The target is a DUF3846 domain-containing protein from Erysipelotrichaceae: MKEEKIKVLVVEPQKKPRVEVIENTLDAKREIVQGEIELVELSDTADLICNEEGKYIGLEANRRFGNDVLVGTFLIVGSDGSEDFCSLSEEDIALYMERFGQIEDLKQEDIPEICYKIYGFE

The starting design is a 64-residue minibinder: MENARYFLRRLKVRQIMDEEDREKLKKLLEEMSDEEMEEFFGQPPGRFSGRDVLERLREFLARR

Co-folded model of the target and the binder:
């Protein structure tokens, strides 16, 4: 049965990650990332949700992510093989609190222009 | 088909697409063979949006 509210991590620029309980709806996620969402697979048990157009609209740099920089507020949600997001486990909360716990001193020039063919942007 | 069905569940379409976009996706899926479903959905990207999935699917079908 789909969870109506889920426990997630919210990561804002210049802030430590925090645990929140949010409604498990598209609109609640849009409100947090301040726009349309993009899903990024993190693991078998977690996904990351960020603003689909964040770099294009100039959202503030937030955290390094591999060879990329995540911009704007993003959230981490529980995910399994089902069609619905779920609450993060306590293990995943601890893991991602640590992974994204370092507030990074990033500037706009630090954001790589990784080609996202999706938007025609290079 | 097992990989494609798994990826369709992982797409979380009810969680990342509004009703209008879900209807567009449904119509496109109805036109696909099992072979096309496996070709498109059998190698899922690690990063995507609902808009991206629809655009890439339309491009895929336009090539046939």

The site on the target includes an acidic strand from Ile37 to Glu41, nearby Asp47, Glu52, Glu53 and Asp68, and loops spanning Ser79 to Phe85 and Tyr116 to Gly120. All structures and binding effects described here come from computation, not experiment.

Each variant is made from the baseline, the best design so far, and compared with it. Below, target residues are labelled as such, and all others belong to the binder.

Problem: Is predicted binding lower or higher after Arg10Phe/Lys12Arg?

Solution: Lower, and no reliable pose emerges. In the first helix, Arg10 forms salt bridges with target Glu41 and Asp47, while Lys12 hydrogen-bonds to the target loop around Ser79. Phenylalanine cannot pair with acids, a plausible cost, though the two substitutions are not separated.

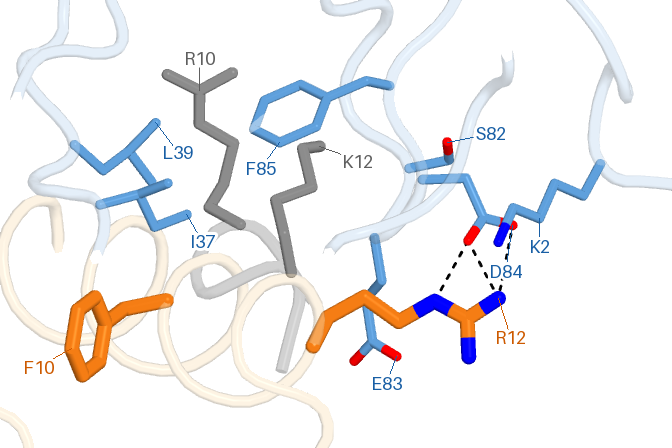
Arg10Phe/Lys12Arg near target Leu39 and Ser82 to Phe85, with old side chains gray, new ones orange and target residues blue. Each close-up shows one of several predicted models, with close polar atoms joined by dashes; a bond that most other predictions lack is treated as absent in the text.

Problem: Up, down or flat: how does Lys26Arg/Phe48Tyr affect modelled binding?

Solution: Up, and this variant becomes the baseline. Loop residue Tyr48 keeps phenylalanine's packing and backbone hydrogen bond with target Leu39. Position 26, in the second helix, has no lasting target contact either way. The contacts do not explain the gain.

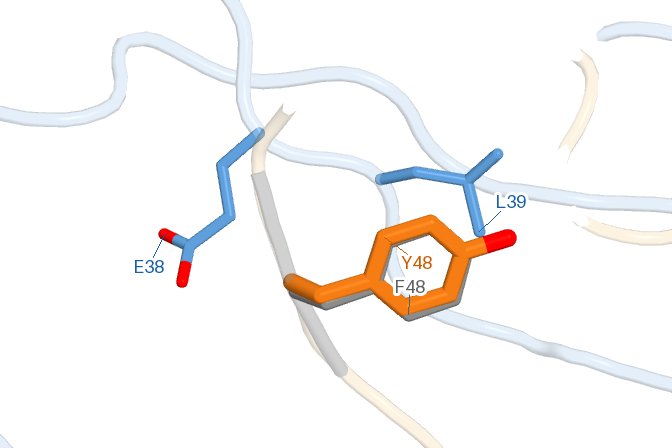
Phe48Tyr beside target Glu38 and Leu39.

Problem: Give a verdict on Ile16Met/Gly46Leu/Arg47Tyr: is binding expected to be tighter, looser or the same?

Solution: Much looser, with no dependable pose. In the baseline, first-helix Ile16 rests against target Ile37 and Phe85. In the loop, Gly46 pairs its backbone with target Glu41, and Arg47 forms salt bridges with target Glu38 and Asp68. Tyrosine gives up that charge, but any of the three changes could contribute.

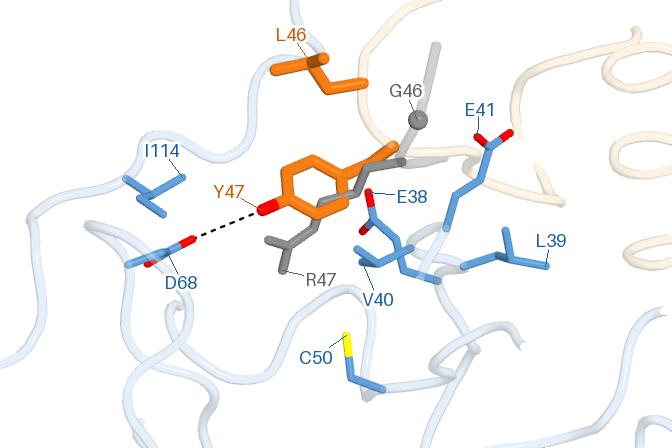
Gly46Leu and Arg47Tyr near target Glu38 to Glu41 and Asp68.

Problem: Does Gln15Lys/Gly50Ala/Glu55Ala lower or raise computed binding?

Solution: It raises it, and all three are carried forward. The pose shifts. In the first helix, Gln15 hydrogen-bonds to target Lys29 and Asp84, whereas Lys15 reaches target Ser79 and the Asp80 backbone, packing along target Glu83 to Phe85. Lys12 leaves that loop for target Glu41, which also gains a salt bridge from Arg9.

Lysine plausibly suits the acidic loop. The alanines make no persistent target contact but may stabilize the fourth helix, so the credit cannot be divided.

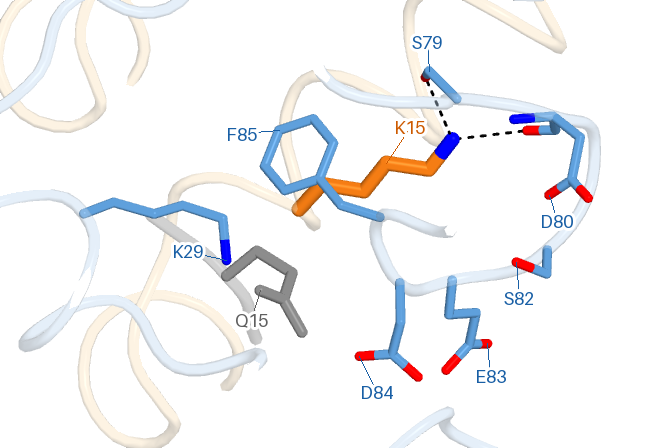
Gln15Lys with target Lys29, Ser79, Asp80 and Ser82 to Phe85.

Problem: Does predicted binding go up, go down or stay flat with Asp18Asn/Arg51Phe/Asp52Asn?

Solution: Down. In the fourth helix, Phe51 loses arginine's salt bridges to target Glu52 and Glu53 and its hydrogen bond to target Tyr119. Asn52 removes a negative charge near target acids and bonds to the target Tyr119 backbone, apparently too little compensation. Loop position 18 only grazes the target in either form.

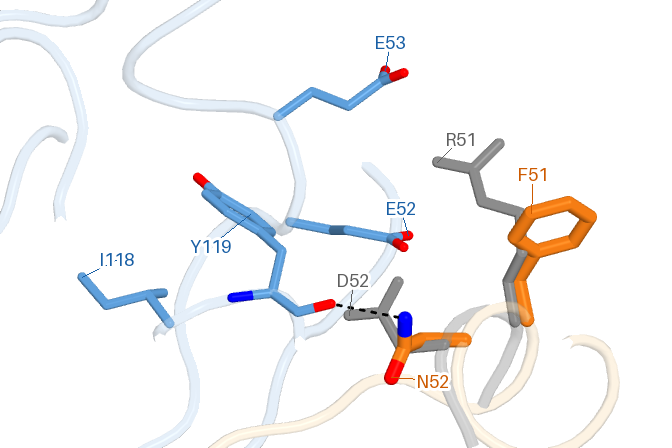
Arg51Phe/Asp52Asn near target Glu52, Glu53, Ile118 and Tyr119.

Problem: Tighter, looser or the same: what is predicted for Lys12Asn/Arg47Met?

Solution: Looser. Asn12 hydrogen-bonds to target Glu41 and Ser79 but lacks lysine's salt bridge to target Asp47. Met47 lies against target Glu38 and Val40, without arginine's bridges to target Glu38 and Asp68. Neutral side chains seem a poor trade among these acids.

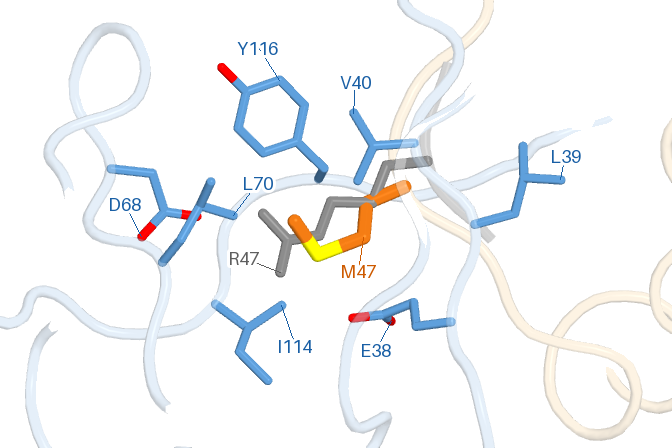
Arg47Met among target Glu38, Val40 and Asp68.

Problem: Is modelled binding lower or higher after Glu2Asn/Lys12Arg/Arg56Gly?

Solution: Higher, giving a new baseline. Arg12 keeps lysine's salt bridge to target Asp47 and bond to the target Ser43 backbone, adding a bridge to target Glu41 and packing on target Leu39. Its broad guanidinium group is well shaped to engage two acids. The same substitution accompanied a loss earlier, but with Arg10Phe and before the pose shifted.

Position 2, near the amino terminus, stays off the interface, and position 56 in the fourth helix only brushes it. Elsewhere, Lys15 gains a bond to the target Ser82 backbone, Phe40 meets target Tyr119, and Pro45 meets target Tyr116. Arg12 is a likely contributor, though it is not tested alone.

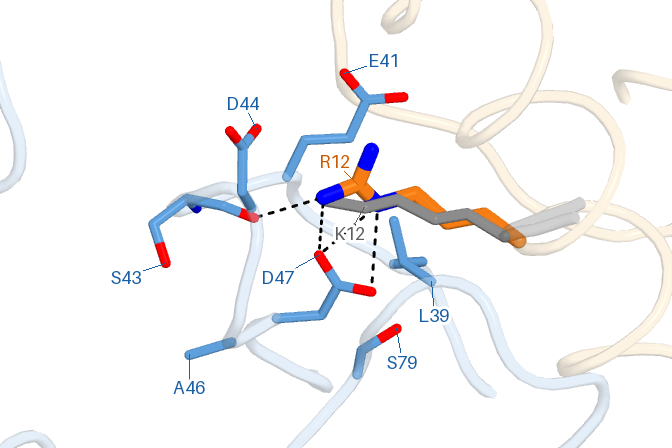
Lys12Arg with target Leu39, Glu41, Ser43 and Asp47.

Problem: Answer up, down or flat: what does Gly46Leu/Ser49Thr do to computed binding?

Solution: Down. Leu46 preserves the backbone bond to target Glu41. Further along the loop, Thr49 packs against target Glu38 and Glu52 but loses serine's hydrogen bond to the latter, and Arg51 loses its bridge to target Glu53. Threonine's extra methyl may misalign the hydroxyl.

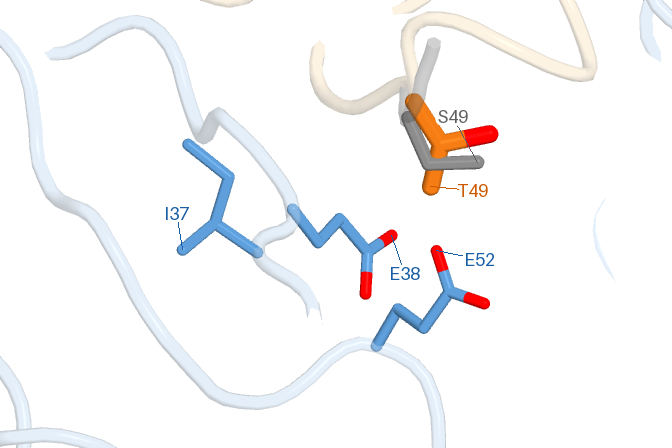
Ser49Thr beside target Ile37, Glu38 and Glu52.

Problem: What is the predicted verdict on Leu8Phe/Arg9Pro/Pro45Gln: tighter, looser or the same?

Solution: Far looser, and the binder has no convincing placement. The baseline sets Leu8 against target Asp44, Arg9 against target Glu41, and loop residue Pro45 against target Tyr116 and Lys117. Proline at position 9 removes a salt-bridging charge and probably distorts the first helix, although all three changes disturb contact positions.

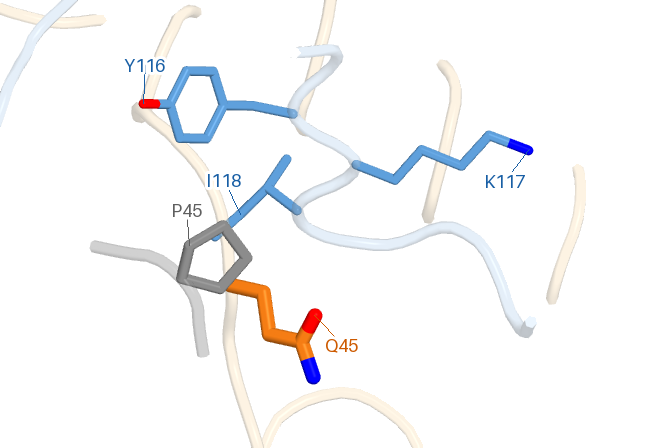
Pro45Gln near target Tyr116 to Ile118, with the variant laid onto the baseline's pose.

Problem: Should binding be lower or higher in the model of Lys24Ile/Gly46Leu/Asp52Gly?

Solution: Lower. Position 24, in the second helix, stays clear of the target, and Leu46 keeps its backbone bond. Gly52 removes a charge near target Glu38 and Glu52, but glycine can loosen a helix. Lys15 loses target Ser82, and Pro45 loses target Tyr116, suggesting a subtly altered fit.

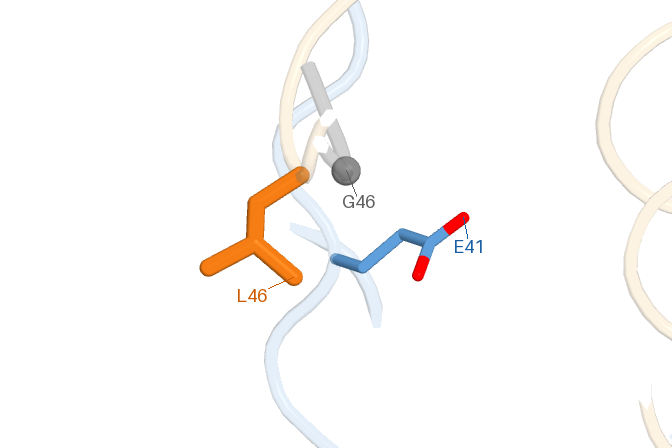
Gly46Leu beside target Glu41.

Problem: Up, down or flat: where does Gly46Leu/Ser49Thr/Asp52Gly take predicted binding?

Solution: Down. Leu46 adds packing against target Glu41, but Thr49 again lacks the hydrogen bond to target Glu52, and Pro45 leaves target Tyr116 and Lys117. Removing the charge at position 52 does not bring the other two substitutions back to baseline.

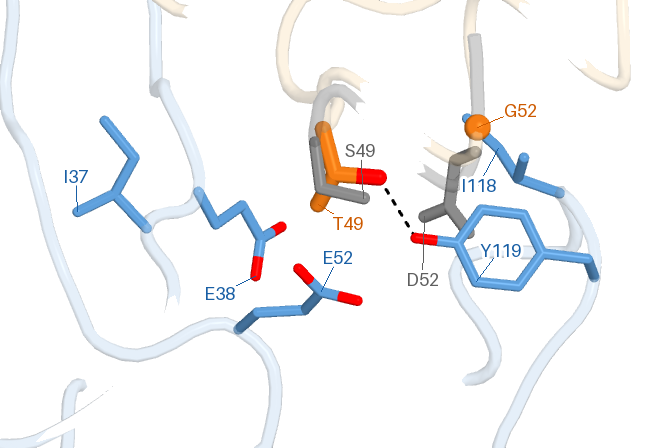
Ser49Thr/Asp52Gly near target Glu38, Glu52 and Ile118.

Problem: Is binding computed to be tighter, looser or the same with Phe60Lys/Arg63Lys?

Solution: Much looser, without a trustworthy pose. Neither fourth-helix residue holds a steady target contact in the baseline, so lost contacts offer no explanation. Phe60 may support the binder's own hydrophobic core, where lysine would be costly.

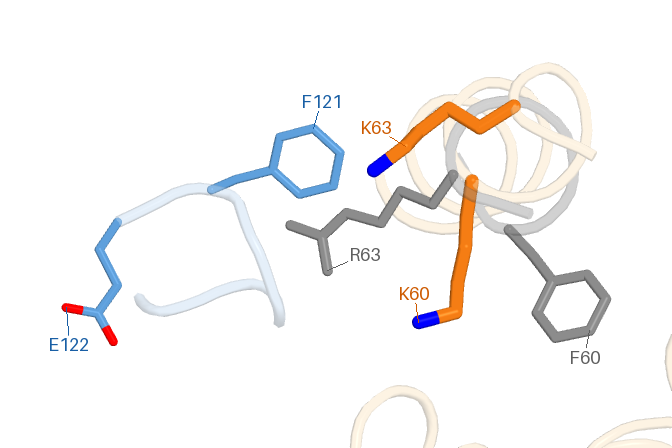
Phe60Lys/Arg63Lys with target Phe121 and Glu122.

Problem: Does Phe7Arg/Arg51Pro/Gly56Ala leave predicted binding lower or higher?

Solution: Far lower. Pro51 forfeits the salt bridges to target Glu52 and Glu53 and may strain the fourth helix. In the first helix, Arg7 loses phenylalanine's light touch on target Gly81. Ala56 gains packing against target Ile118, but any benefit is outweighed.

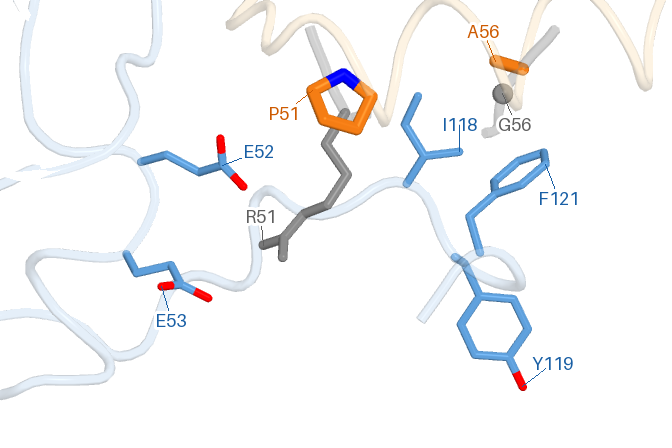
Arg51Pro and Gly56Ala near target Glu52, Glu53 and Ile118.

Problem: Up, down or flat: how does modelled binding respond to Gly46Leu/Asp52Gly?

Solution: Down, so this pair loses even without Lys24Ile or Ser49Thr. Leu46 bonds to and packs against target Glu41, while Gly52 just skims target Ile118. Once more, Pro45 loses target Tyr116 and Lys15 loses target Ser82. Either substitution could be responsible.

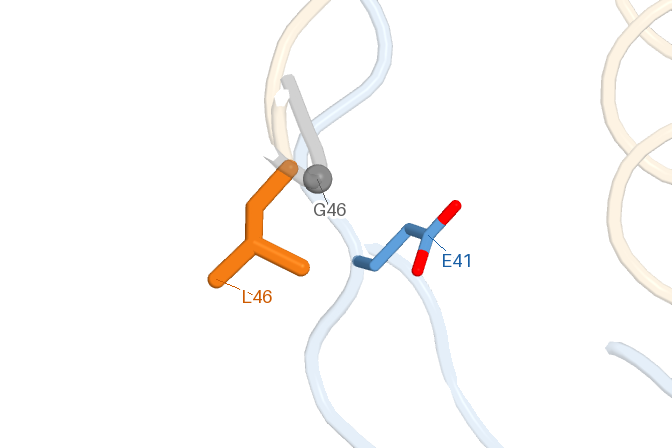
Gly46Leu next to target Glu41.

Problem: Give a verdict on Leu29Tyr/Gly46Leu: tighter, looser or unchanged predicted binding?

Solution: Looser. Position 29, in the second helix, has no regular target contact. Leu46 retains its backbone bond, yet the same Pro45 and Lys15 contacts disappear, despite new salt bridges from Arg22 to target Glu83 and Asp84. Glycine may permit a loop shape that leucine resists, though Gly46Leu never appears alone.

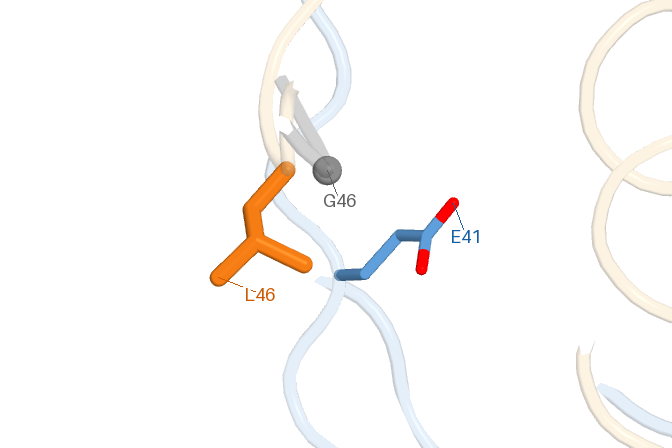
Gly46Leu alongside target Glu41.

Problem: Is expected binding lower or higher after Glu23Ala/Ser49Thr?

Solution: Lower. Position 23, in the second helix, is off the interface, and Thr49 again trades the hydrogen bond to target Glu52 for packing against target Glu38. This strengthens the case for serine. Pro45 and Lys15 lose the same contacts even with Gly46 present, so those losses are not specific to leucine.

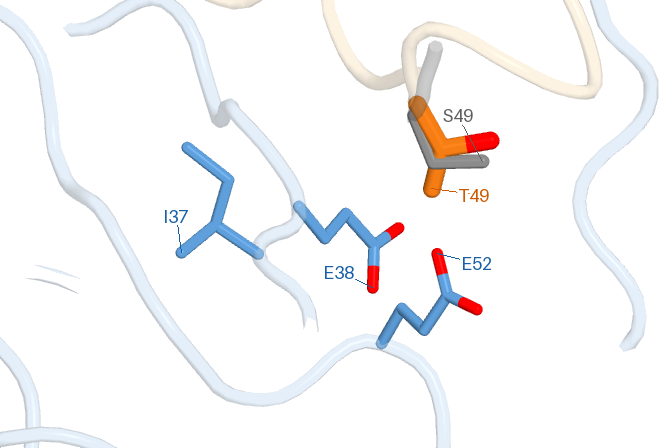
Ser49Thr near target Ile37, Glu38 and Glu52.

Problem: Does computed binding move up, move down or stay flat with Leu8Arg/Arg9Lys/Tyr48Phe?

Solution: Sharply down. Arg8 loses leucine's packing against target Asp44, and Lys9 fails to keep the salt bridge to target Glu41. Phe48 retains its hold on target Leu39 but lacks the hydrogen bond that Tyr48 makes to target Glu41 in this baseline. Two links to one acid vanish together, suggesting that reach and geometry matter alongside charge.

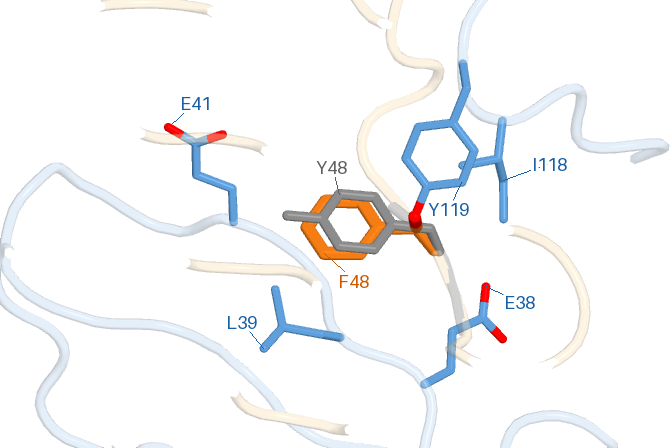
Tyr48Phe among target Leu39, Glu41, Ile118 and Tyr119.

Problem: Tighter, looser or the same: what do the models give for Lys15Arg/Glu30Ala/Arg51Glu?

Solution: Much looser. Glu51 replaces two salt bridges with a negative charge near target Glu52 and Glu53. Arg15 gives up the backbone bonds to target Asp80 and Ser82 and reaches target Glu41 and Asp47, perhaps competing with Arg12, which loses target Leu39. Position 30, in the second helix, contributes no stable contact.

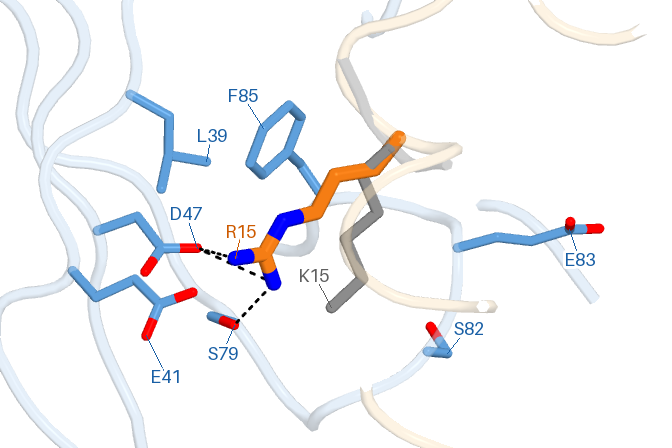
Lys15Arg with target Leu39, Glu41, Asp47, Ser79 and Phe85.

The best design overall is the baseline established by Glu2Asn/Lys12Arg/Arg56Gly, which also carries Lys26Arg/Phe48Tyr and Gln15Lys/Gly50Ala/Glu55Ala. Its interface is confidently modelled, and it is predicted to bind far better than the start.

Its sequence is: MNNARYFLRRLRVRKIMDEEDREKLRKLLEEMSDEEMEEFFGQPPGRYSARDVLAGLREFLARR

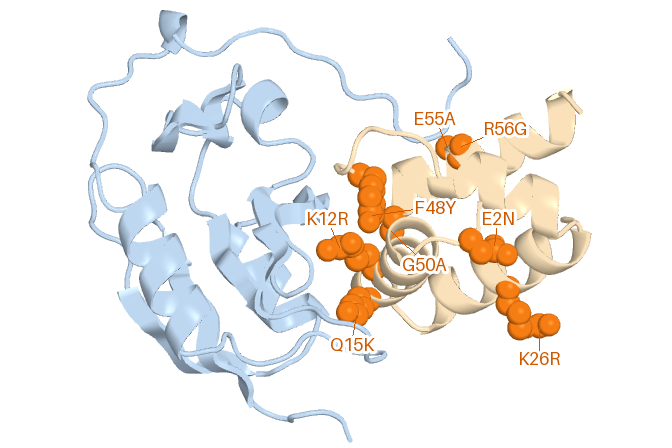
The whole final complex, with the target pale blue, the binder pale orange and side chains that differ from the start as orange spheres.

For this target, the predictions favor carefully placed positive charges: Arg9 at target Glu41, Arg12 between target Glu41 and Asp47, Arg47 at target Glu38 and Asp68, and Arg51 at target Glu52 and Glu53. They favor lysine at position 15, where it bonds to target Ser79 and the neighboring loop backbone.

The modelled interface also relies on backbone bonds from Gly46 and Tyr48 to the target strand, with the Tyr48 and Ser49 hydroxyls suited to target Glu41 and Glu52. Nonpolar side chains complete the fit: Leu8 and Leu11 along the first helix, Ile16 on target Ile37, Leu39 and Phe85, and Phe40 and Pro45 on the target loop from Tyr116 to Tyr119.

The predictions disfavor removing or reversing those charges, leucine at 46, threonine at 49, prolines in the contacting helices, and lysine in place of Phe60. Glycine at 52 never appears in an improved variant, despite relieving an apparent repulsion. Because the substitutions come in groups, these preferences are inferences, best supported where the same pattern recurs.